Student: The target is a serine/threonine protein kinase from Corallococcus, possibly just one domain of it: MTPPPSANAPPAPPVEDAAKAVGTLQVSAIPYATVFLGAKRLGDVQGRTSFKVAPGTYTLQFQHPAGSRTYTVVVPANGTVTQDFRAPKSR

The starting nanobody is: QVQLQESGGGLVQPGGSLRLSCAASGDLSSMKLVGWYRQAPGHQRELVAVKVNGGGADYTESVKGRFTISRDNARKMVYLQMNSLKPEDTAVYYCNAAKTYSFSVDGDGYDYWGQGTQVTVSS

Computed backbone of the complex, before any changes:
């Protein structure tokens, strides 16, 4: 199994490389979470948002003071993976 | 709904091979991902292999070139061929499947998990 060619390029790719594939990671966090993809902090998320991401297998983590959750996500080339997070009740 | 049952674990010498099987009791072809995780005593559960339905596979670095995940939707089976086994491969192996492109590592998602099969690699 070989990985796809290098895939990246958000809205101003200078991009001569039309063979690059990009996937979409949609996340939802209620009420909110800090979201990490691998070692990279994607930011604070409230509700639903999307990120353009190179295809591949990643660790996705939602961090919240009431409890964190970790997922293995596979971002398909030219496709979408969606992962929802709801914070546990703290009391 | 899918229920998963692993088999094929056992005791094997270093350098040996095993083929793990995972039988599904539902429509495996609707699952976008199938995978294998393992958990050794005192360690957290770790991804071993994942395969996209109709697509490719990915592996944790320590098993690349030695392990192969496959699926047979008609027979409702997921397999893990394990070659060149090492003592550090000793663990309980879990099959899982998901209707999305995501597995919950904490076990509180919508993916389906088997109960595990023990693999022991020892001389």
């Amino acid at each position: 199994m070989t990985p796809p060619p290098s895939a990246n390029a958000p809205p101003a790719p200078p991009v001569e490389d039309a063979a690059k594939a990009v996937g979409t990671l949609q996340v939802s966090a209620i009420p909110y979470a800090t979201v990490f993809l691998g070692a990279k902090r994607l930011g604070d998320v409230q509700g639903r948002t999307s990120f353009k991401v190179a295809p591949g297998t990643y660790t996705l983590q939602f961090q919240h003071p009431a409890g964190s959750r970790t997922y293995t996500v596979v971002v398909p080339a030219n496709g979408t993976v969606t992962q929802d997070f709801r914070a546990p009740k703290s009391r | 709904q899918v229920q998963l049952q692993e088999s094929g674990g056992g005791l094997v010498q270093p350098g040996g091979s095993l083929r793990l099987s995972c039988a599904a009791s539902g429509d495996l072809s609707s699952m976008k991902l199938v995978g294998w995780y393992r958990q050794a005593p005192g360690h957290q559960r770790e991804l071993v292999a994942v395969k996209v339905n109709g697509g490719g596979a990915d592996y944790t670095e320590s098993v690349k070139g030695r392990f192969t995940i496959s699926r047979d939707n008609a027979r409702k089976m997921v397999y893990l061929q394990m070659n060149s086994l090492k003592p550090e491969d000793t663990a309980v192996y879990y099959c899982n499947a998901a209707k999305t492109y995501s597995f919950s590592v904490d076990g509180d998602g919508y993916d389906y998990w088997g109960q595990g099969t023990q693999v022991t690699v020892s001389s």

Tutor: All structures and binding effects here are model predictions, so experiments might show something different.

Student: Is Phe103Ile, in the nanobody's CDR3 and numbered sequentially along the chain, an improvement over the starting design?

Tutor: Yes, a predicted improvement, and it becomes the current lead. Phe103 packs against the target's Thr72, and their backbones share a hydrogen bond. Isoleucine keeps the bond but gives up the packing, so the contacts don't explain the gain. Its beta-branched shape may suit a loop lying extended along a target strand.

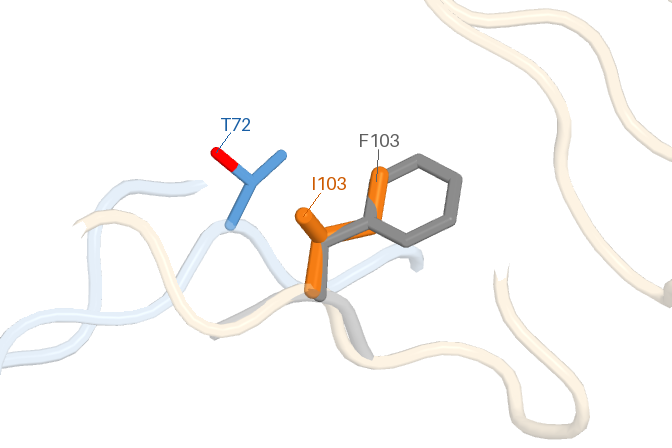
Phe103Ile beside the target's Thr72, with the old side chain gray, the new one orange and target residues blue. These views use one predicted model apiece and draw its polar contacts as dashes; the text counts only contacts that most of the models share.

Student: Should Asp58Arg in CDR2, with Asp108Ala in CDR3, be considered a gain-of-binding mutant?

Tutor: No, predicted binding is neutral, so the lead stays. Arg58 still packs on the target's Thr57 and now hydrogen-bonds to its backbone. Ala108 touches the target's Arg69 but cannot form aspartate's salt bridge. The binder's Leu33 and Val50 also leave target Val74, and its Tyr37 loses a bond to target Thr72, with surprisingly little net effect.

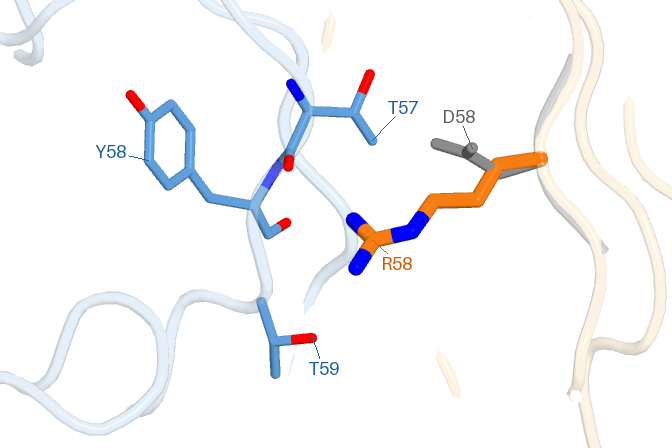
Asp58Arg near target Thr57, Tyr58 and Thr59, with the old binder laid onto the new pose.

Student: Is Asp58Val with Ser102Tyr an upgrade?

Tutor: No, a large predicted downgrade. In the lead, Asp58 hydrogen-bonds to the target's Thr57, and Ser102 in CDR3 to its Gln83. The mutant has no reliable placement, so I can only infer that valine's lack of a polar group, tyrosine's bulk, or both are responsible.

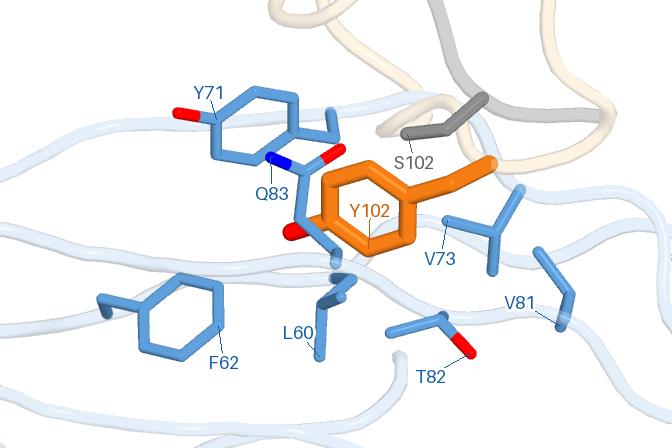
Ser102Tyr laid onto the earlier pose, near target Tyr71, Val73, Val81 and Gln83.

Student: What does Ala98Ser with Asp106Glu, both in CDR3, do to binding?

Tutor: It strengthens predicted binding, and both mutations enter the current lead. Asp106 packs on the target's Arg69 and bonds to the Thr70 backbone. The longer glutamate keeps both contacts, adding packing and another hydrogen bond with Thr70. Binder residue 98 has no lasting target contact either way, but the pair can't tell us which mutation matters.

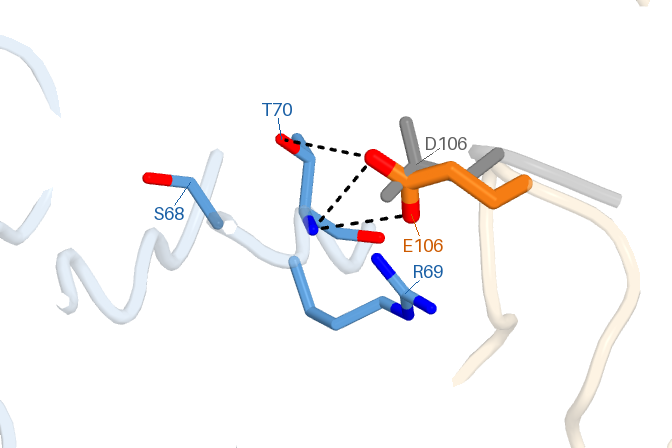
Asp106Glu beside target Ser68, Arg69 and Thr70.

Student: Is Asp58Leu with Asp108Lys an improvement over the current lead?

Tutor: No, it's predicted to be a big step backward. Leu58 rests on the target's Thr57 without aspartate's hydrogen bond. Lys108 loses the salt bridge to target Arg69 and finds no stable partner. Repulsion between those positive charges is plausible, though either mutation could contribute.

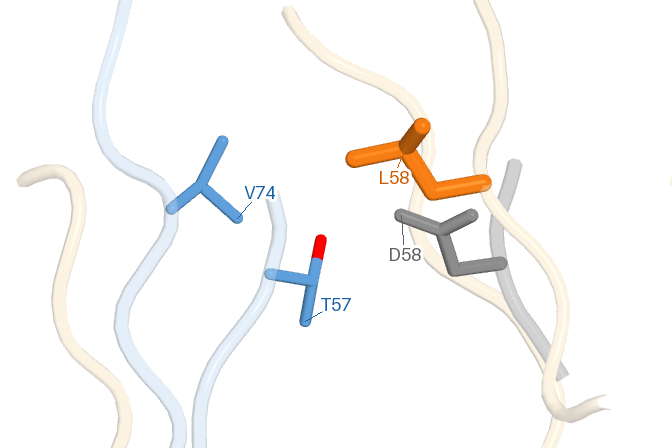
Asp58Leu with target Thr57 and Val74.

Student: Does Ile103Leu with Val105Thr count as a gain-of-binding mutant?

Tutor: No, it loses a lot of predicted binding. Both CDR3 positions keep their backbone bonds, to the target's Thr72 and Thr70 respectively. Thr105 even adds a bond to the Thr70 backbone, but loses valine's packing on Thr70 and Tyr71. That nonpolar contact may be worth more than the new bond, although leucine's different branching could also hurt.

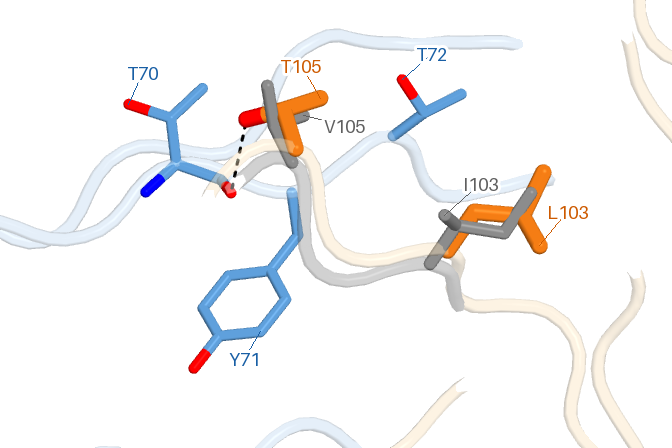
Val105Thr and Ile103Leu along target Thr70, Tyr71 and Thr72.

Student: Is Asp58Thr with Ser102Val an upgrade?

Tutor: Yes, a predicted upgrade, and the current lead takes both mutations. Thr58 preserves the hydrogen bond and packing with the target's Thr57. Val102 trades serine's bond to target Gln83 for packing against Tyr71 and Val73, while the binder's Tyr101 slips off target Val81. Covering that hydrophobic patch is a plausible benefit, but threonine may share the credit.

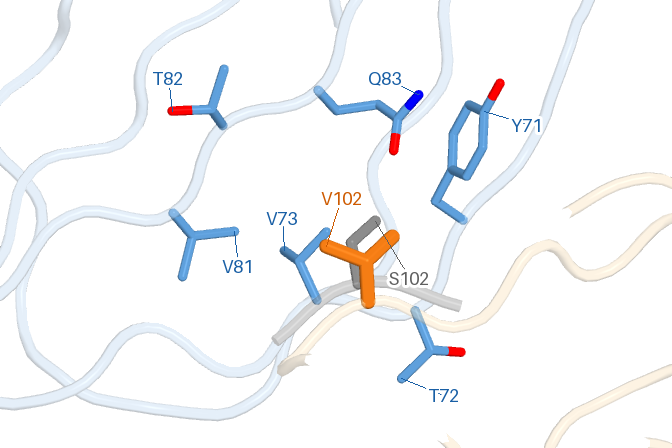
Ser102Val among target Tyr71, Val73, Val81 and Gln83.

Student: What does Thr58Leu with Val102Pro do to binding?

Tutor: It sharply weakens predicted binding, leaving no trustworthy pose. Leucine cannot reproduce threonine's hydrogen bond to the target's Thr57. Proline replaces the valine lying on target Tyr71 and Val73, and its constrained backbone might distort the pairing between CDR3 and that strand.

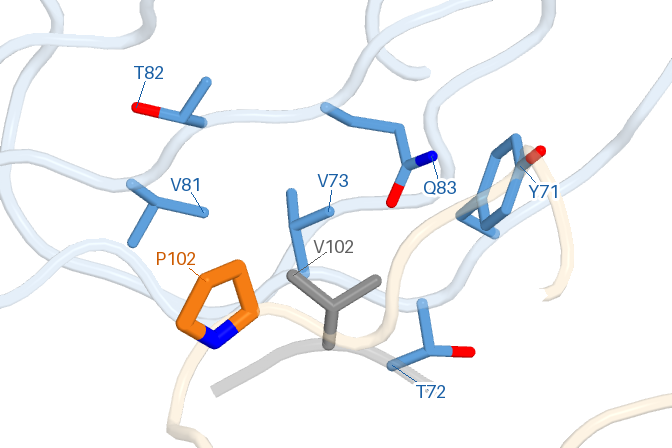
Val102Pro laid onto the earlier pose, near target Tyr71, Val73 and Gln83.

Student: Does Thr58Tyr with Tyr101Leu improve on the current lead?

Tutor: No, it's predicted to be on par, and the lead stays. The binder's Tyr58 packs on the target's Thr57 without a hydrogen bond, so that bond appears dispensable here. In CDR3, Leu101 keeps tyrosine's backbone bond and packing with target Val74 and also reaches Pro76. This nonpolar surface seems not to require an aromatic ring.

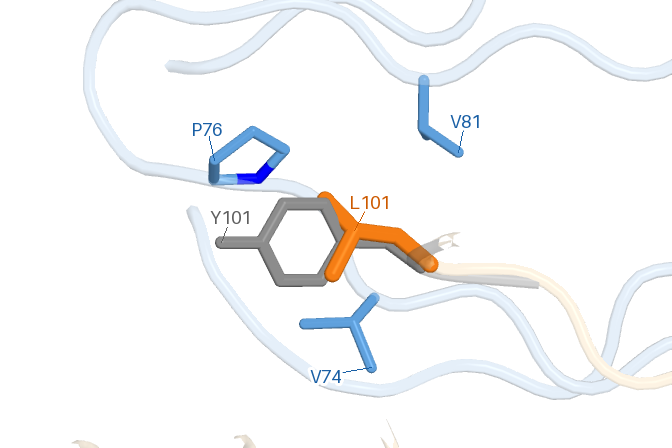
Tyr101Leu beside target Val74, Pro76 and Val81.

Student: Should Tyr101Asp with Ser104Asn be considered a gain-of-binding mutant?

Tutor: No, the predicted loss is large, and no convincing complex emerges. In the lead, Tyr101 lies on the target's Val74, and Ser104 in CDR3 on its Tyr71. Aspartate would put a charge against a nonpolar surface, and asparagine needs more room than serine. Either could be costly.

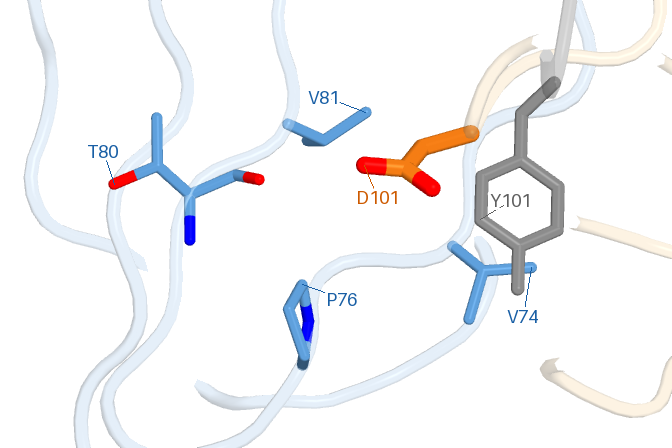
Tyr101Asp with target Val74, Pro76, Thr80 and Val81.

Student: Is Ser104Tyr with Asp108Thr an upgrade?

Tutor: No, a steep downgrade in the prediction. Tyr104 keeps serine's contact with the target's Tyr71 and adds packing and a hydrogen bond with Arg69. Meanwhile Thr108 loses aspartate's packing and salt bridge with Arg69, and the binder's Glu106 stops packing there too. The large ring may be displacing the binder's other partners for that arginine.

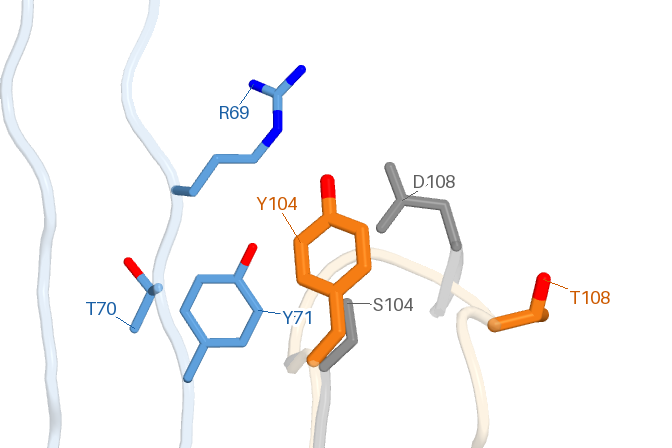
Ser104Tyr and Asp108Thr near target Arg69, Thr70 and Tyr71, with the old binder laid onto the new pose.

Student: What does Ser30Ile in CDR1, together with Thr58Ser, do to binding?

Tutor: Nothing notable; predicted binding holds steady, and neither mutation is kept. Binder residue 30 makes no consistent target contact before or after. Ser58 retains the packing and hydrogen bond with the target's Thr57, suggesting that threonine's methyl group adds little.

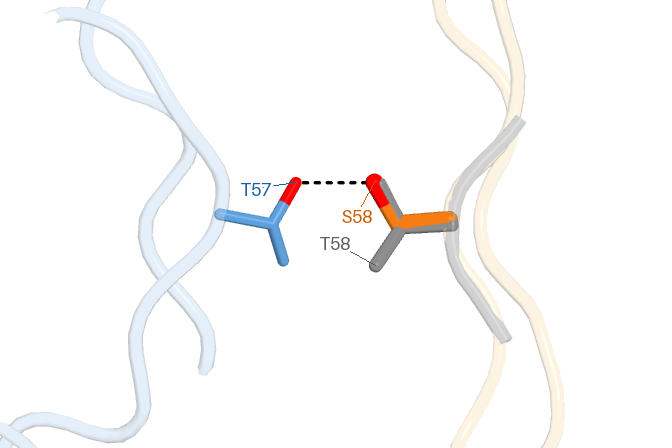
Thr58Ser beside target Thr57.

Student: Is Thr58Ser with Val105Ser an improvement over the current lead?

Tutor: No, it's a major predicted step backward. Ser58 still bonds to the target's Thr57, though without packing. Ser105 loses valine's backbone bond to target Thr70 and its packing on Thr70 and Tyr71, and the neighboring Glu106 lets go of Thr70 too. Since Thr58Ser is tolerated in the previous mutant, Val105Ser is the likelier cause.

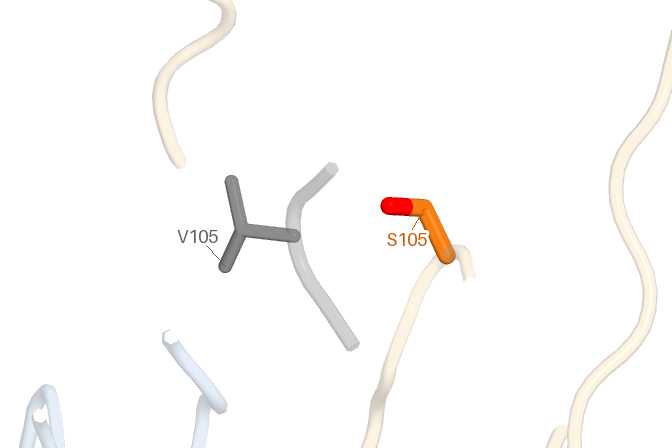
Val105Ser with the old binder laid onto the new pose and no target residue close enough to be drawn.

Student: Would you call Ile103Glu with Asp108Gly a gain-of-binding mutant?

Tutor: No, predicted binding falls heavily, and the binder's placement becomes uncertain. Ile103 normally pairs its backbone with the target's Thr72, and glutamate may support that extended shape less well. Glycine removes the side chain that packs and forms a salt bridge with target Arg69, and it could loosen the loop. Their effects can't be separated.

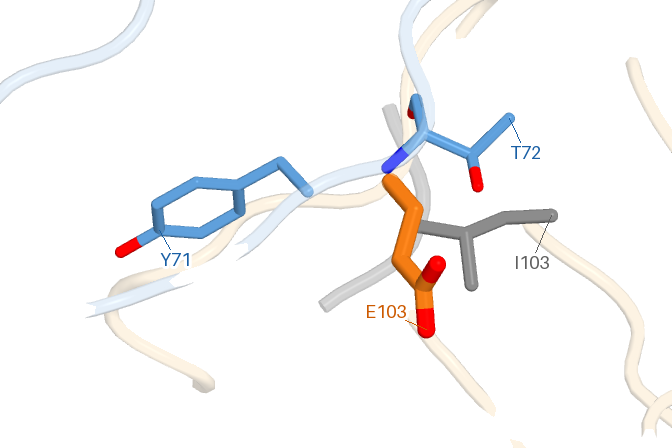
Ile103Glu laid onto the earlier pose, beside target Tyr71 and Thr72.

Student: Is Val105Phe with Glu106Tyr an upgrade?

Tutor: No, a predicted downgrade. Phe105 only grazes the target's Thr70, losing valine's backbone bond and packing. Tyr106 packs along target Arg69, Thr70 and Tyr71 and keeps the bond to the Thr70 backbone, but drops glutamate's other bond. The binder's Val50, Tyr101 and Ile103 gain packing elsewhere, which apparently doesn't compensate for the looser fit at 105.

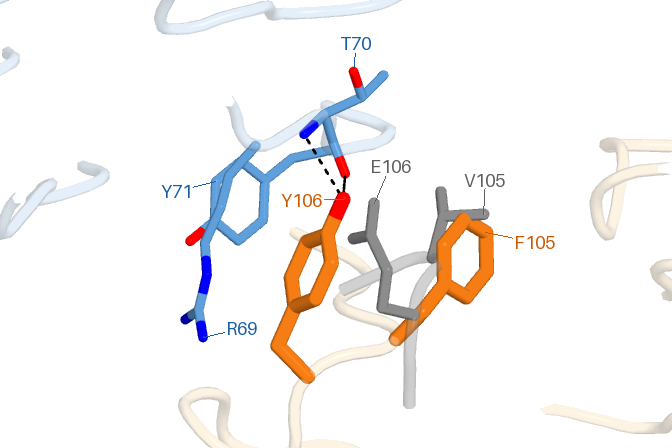
Glu106Tyr and Val105Phe near target Arg69, Thr70 and Tyr71, with the old binder laid onto the new pose.

Student: What does Glu106Asp alone do to binding?

Tutor: Nothing notable in the prediction, so the lead keeps glutamate. Aspartate retains the packing on the target's Arg69 and the bond to the Thr70 backbone, but loses the additional Thr70 contacts. Those seem to matter little here, which cautions against crediting glutamate alone for the earlier gain with Ala98Ser.

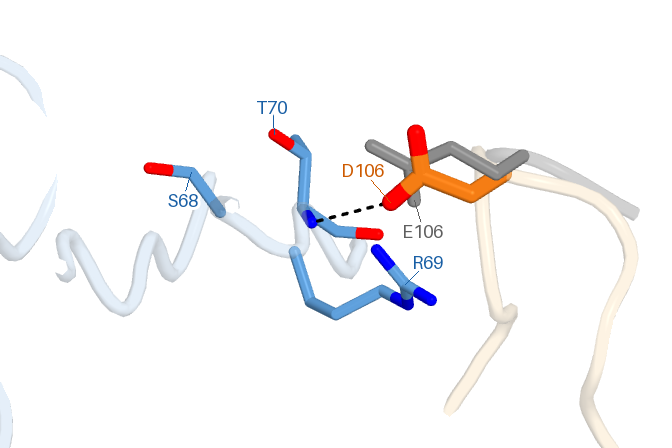
Glu106Asp beside target Ser68, Arg69 and Thr70.

Student: Is Tyr101Phe with Val102Ala an improvement over the current lead?

Tutor: No, it's predicted to be far behind. Phe101 keeps the backbone bond and packing with the target's Val74 and adds Pro76 and Val81. Ala102, however, merely brushes target Thr72, Val73 and Gln83, where valine sits firmly on Tyr71 and Val73. I suspect the uncovered patch, although tyrosine's missing hydroxyl isn't ruled out.

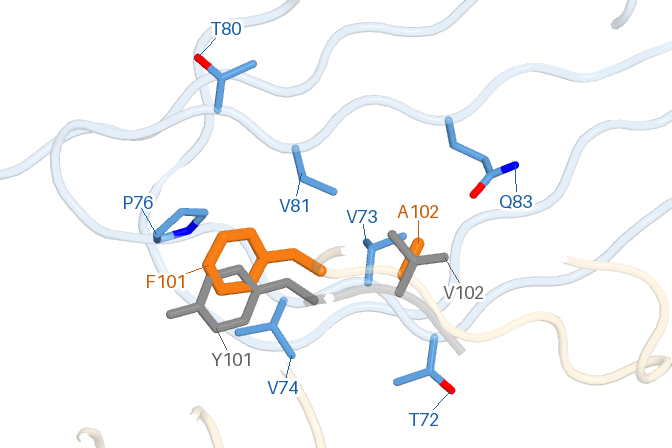
Tyr101Phe and Val102Ala near target Val73, Val74, Pro76, Val81 and Gln83.

Student: Should Val52Ile in CDR2, with Ser104Asn, be considered a gain-of-binding mutant?

Tutor: No, it loses predicted binding by a wide margin. Ile52 packs on the target's Val74 and Asn104 on its Tyr71, just as their predecessors do. The one loss is a hydrogen bond from the binder's Glu106 to target Thr70, which the reversion to aspartate suggests is dispensable. The contacts leave this drop unexplained.

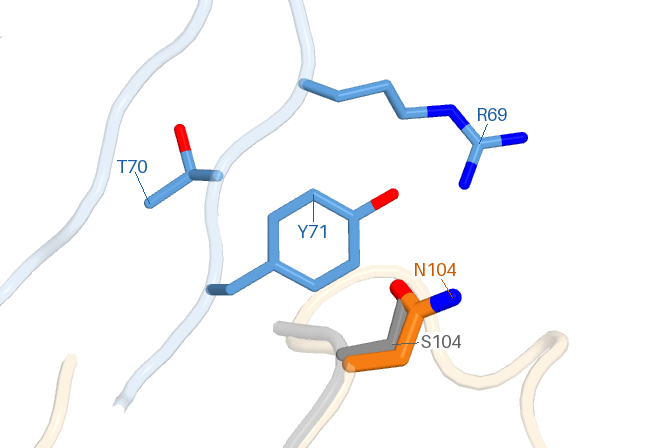
Ser104Asn beside target Arg69, Thr70 and Tyr71.

Student: Is Tyr101Ile with Val102Thr an upgrade?

Tutor: No, a predicted downgrade. Ile101 keeps the backbone bond to the target's Val74, but its packing shifts to Pro76 and Val81. Thr102 stays on target Val73 and bonds to Gln83, while losing Tyr71. Reduced nonpolar contact at either position could account for the result.

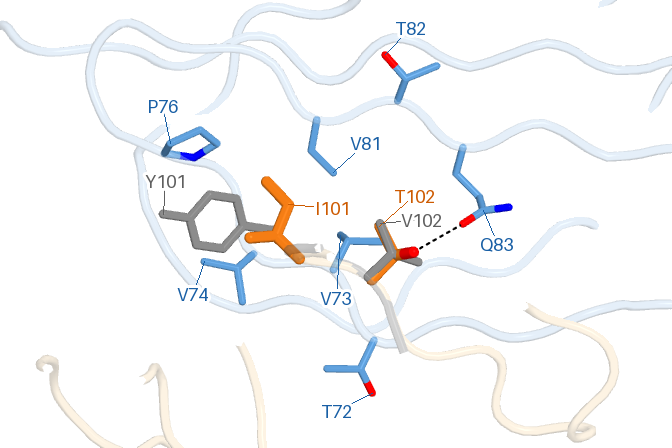
Tyr101Ile and Val102Thr near target Val73, Val74, Pro76, Val81 and Gln83.

Student: Which design comes out best overall?

Tutor: The current lead, carrying Asp58Thr, Ala98Ser, Ser102Val, Phe103Ile and Asp106Glu. It has a confidently modelled interface and is predicted to bind far better than the start: QVQLQESGGGLVQPGGSLRLSCAASGDLSSMKLVGWYRQAPGHQRELVAVKVNGGGATYTESVKGRFTISRDNARKMVYLQMNSLKPEDTAVYYCNASKTYVISVEGDGYDYWGQGTQVTVSS

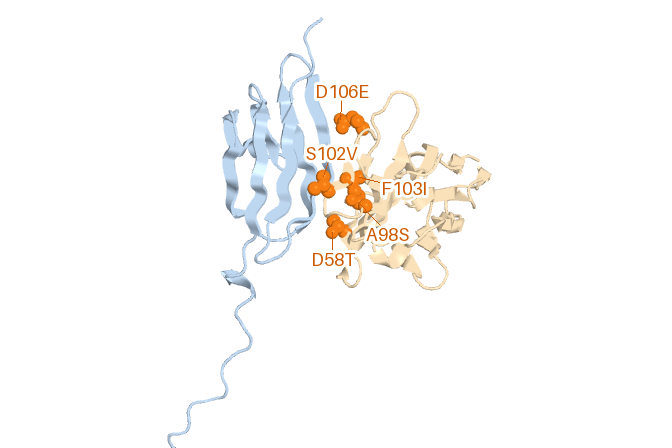
The final complex, with the target pale blue, the binder pale orange and side chains that differ from the start as orange spheres.

Student: So what does this target want from a binder?

Tutor: The predictions favor a CDR3 running along the target's strand, with backbone bonds from binder positions 101, 103 and 105 to target Val74, Thr72 and Thr70. They favor tyrosine or leucine at 101, valine at 102 against target Tyr71 and Val73, isoleucine at 103, a small serine at 104, and valine at 105 against target Thr70 and Tyr71.

Near the target's Arg69, they favor glutamate or aspartate at binder position 106 and aspartate at 108, though one mutant breaks even without that salt bridge. The binder's Leu33 and Val52 add nonpolar support at target Val74, and its framework Tyr37 bonds to target Thr72. Position 58 is more permissive, with threonine or serine suiting the target's Thr57.

They disfavor mutants with charges at 101 or 103, proline, alanine or tyrosine at 102, larger residues at 104, polar or bulky residues at 105, lysine at 108, and leucine or valine at 58. These warnings come from paired mutations, so blame for any single residue remains an inference.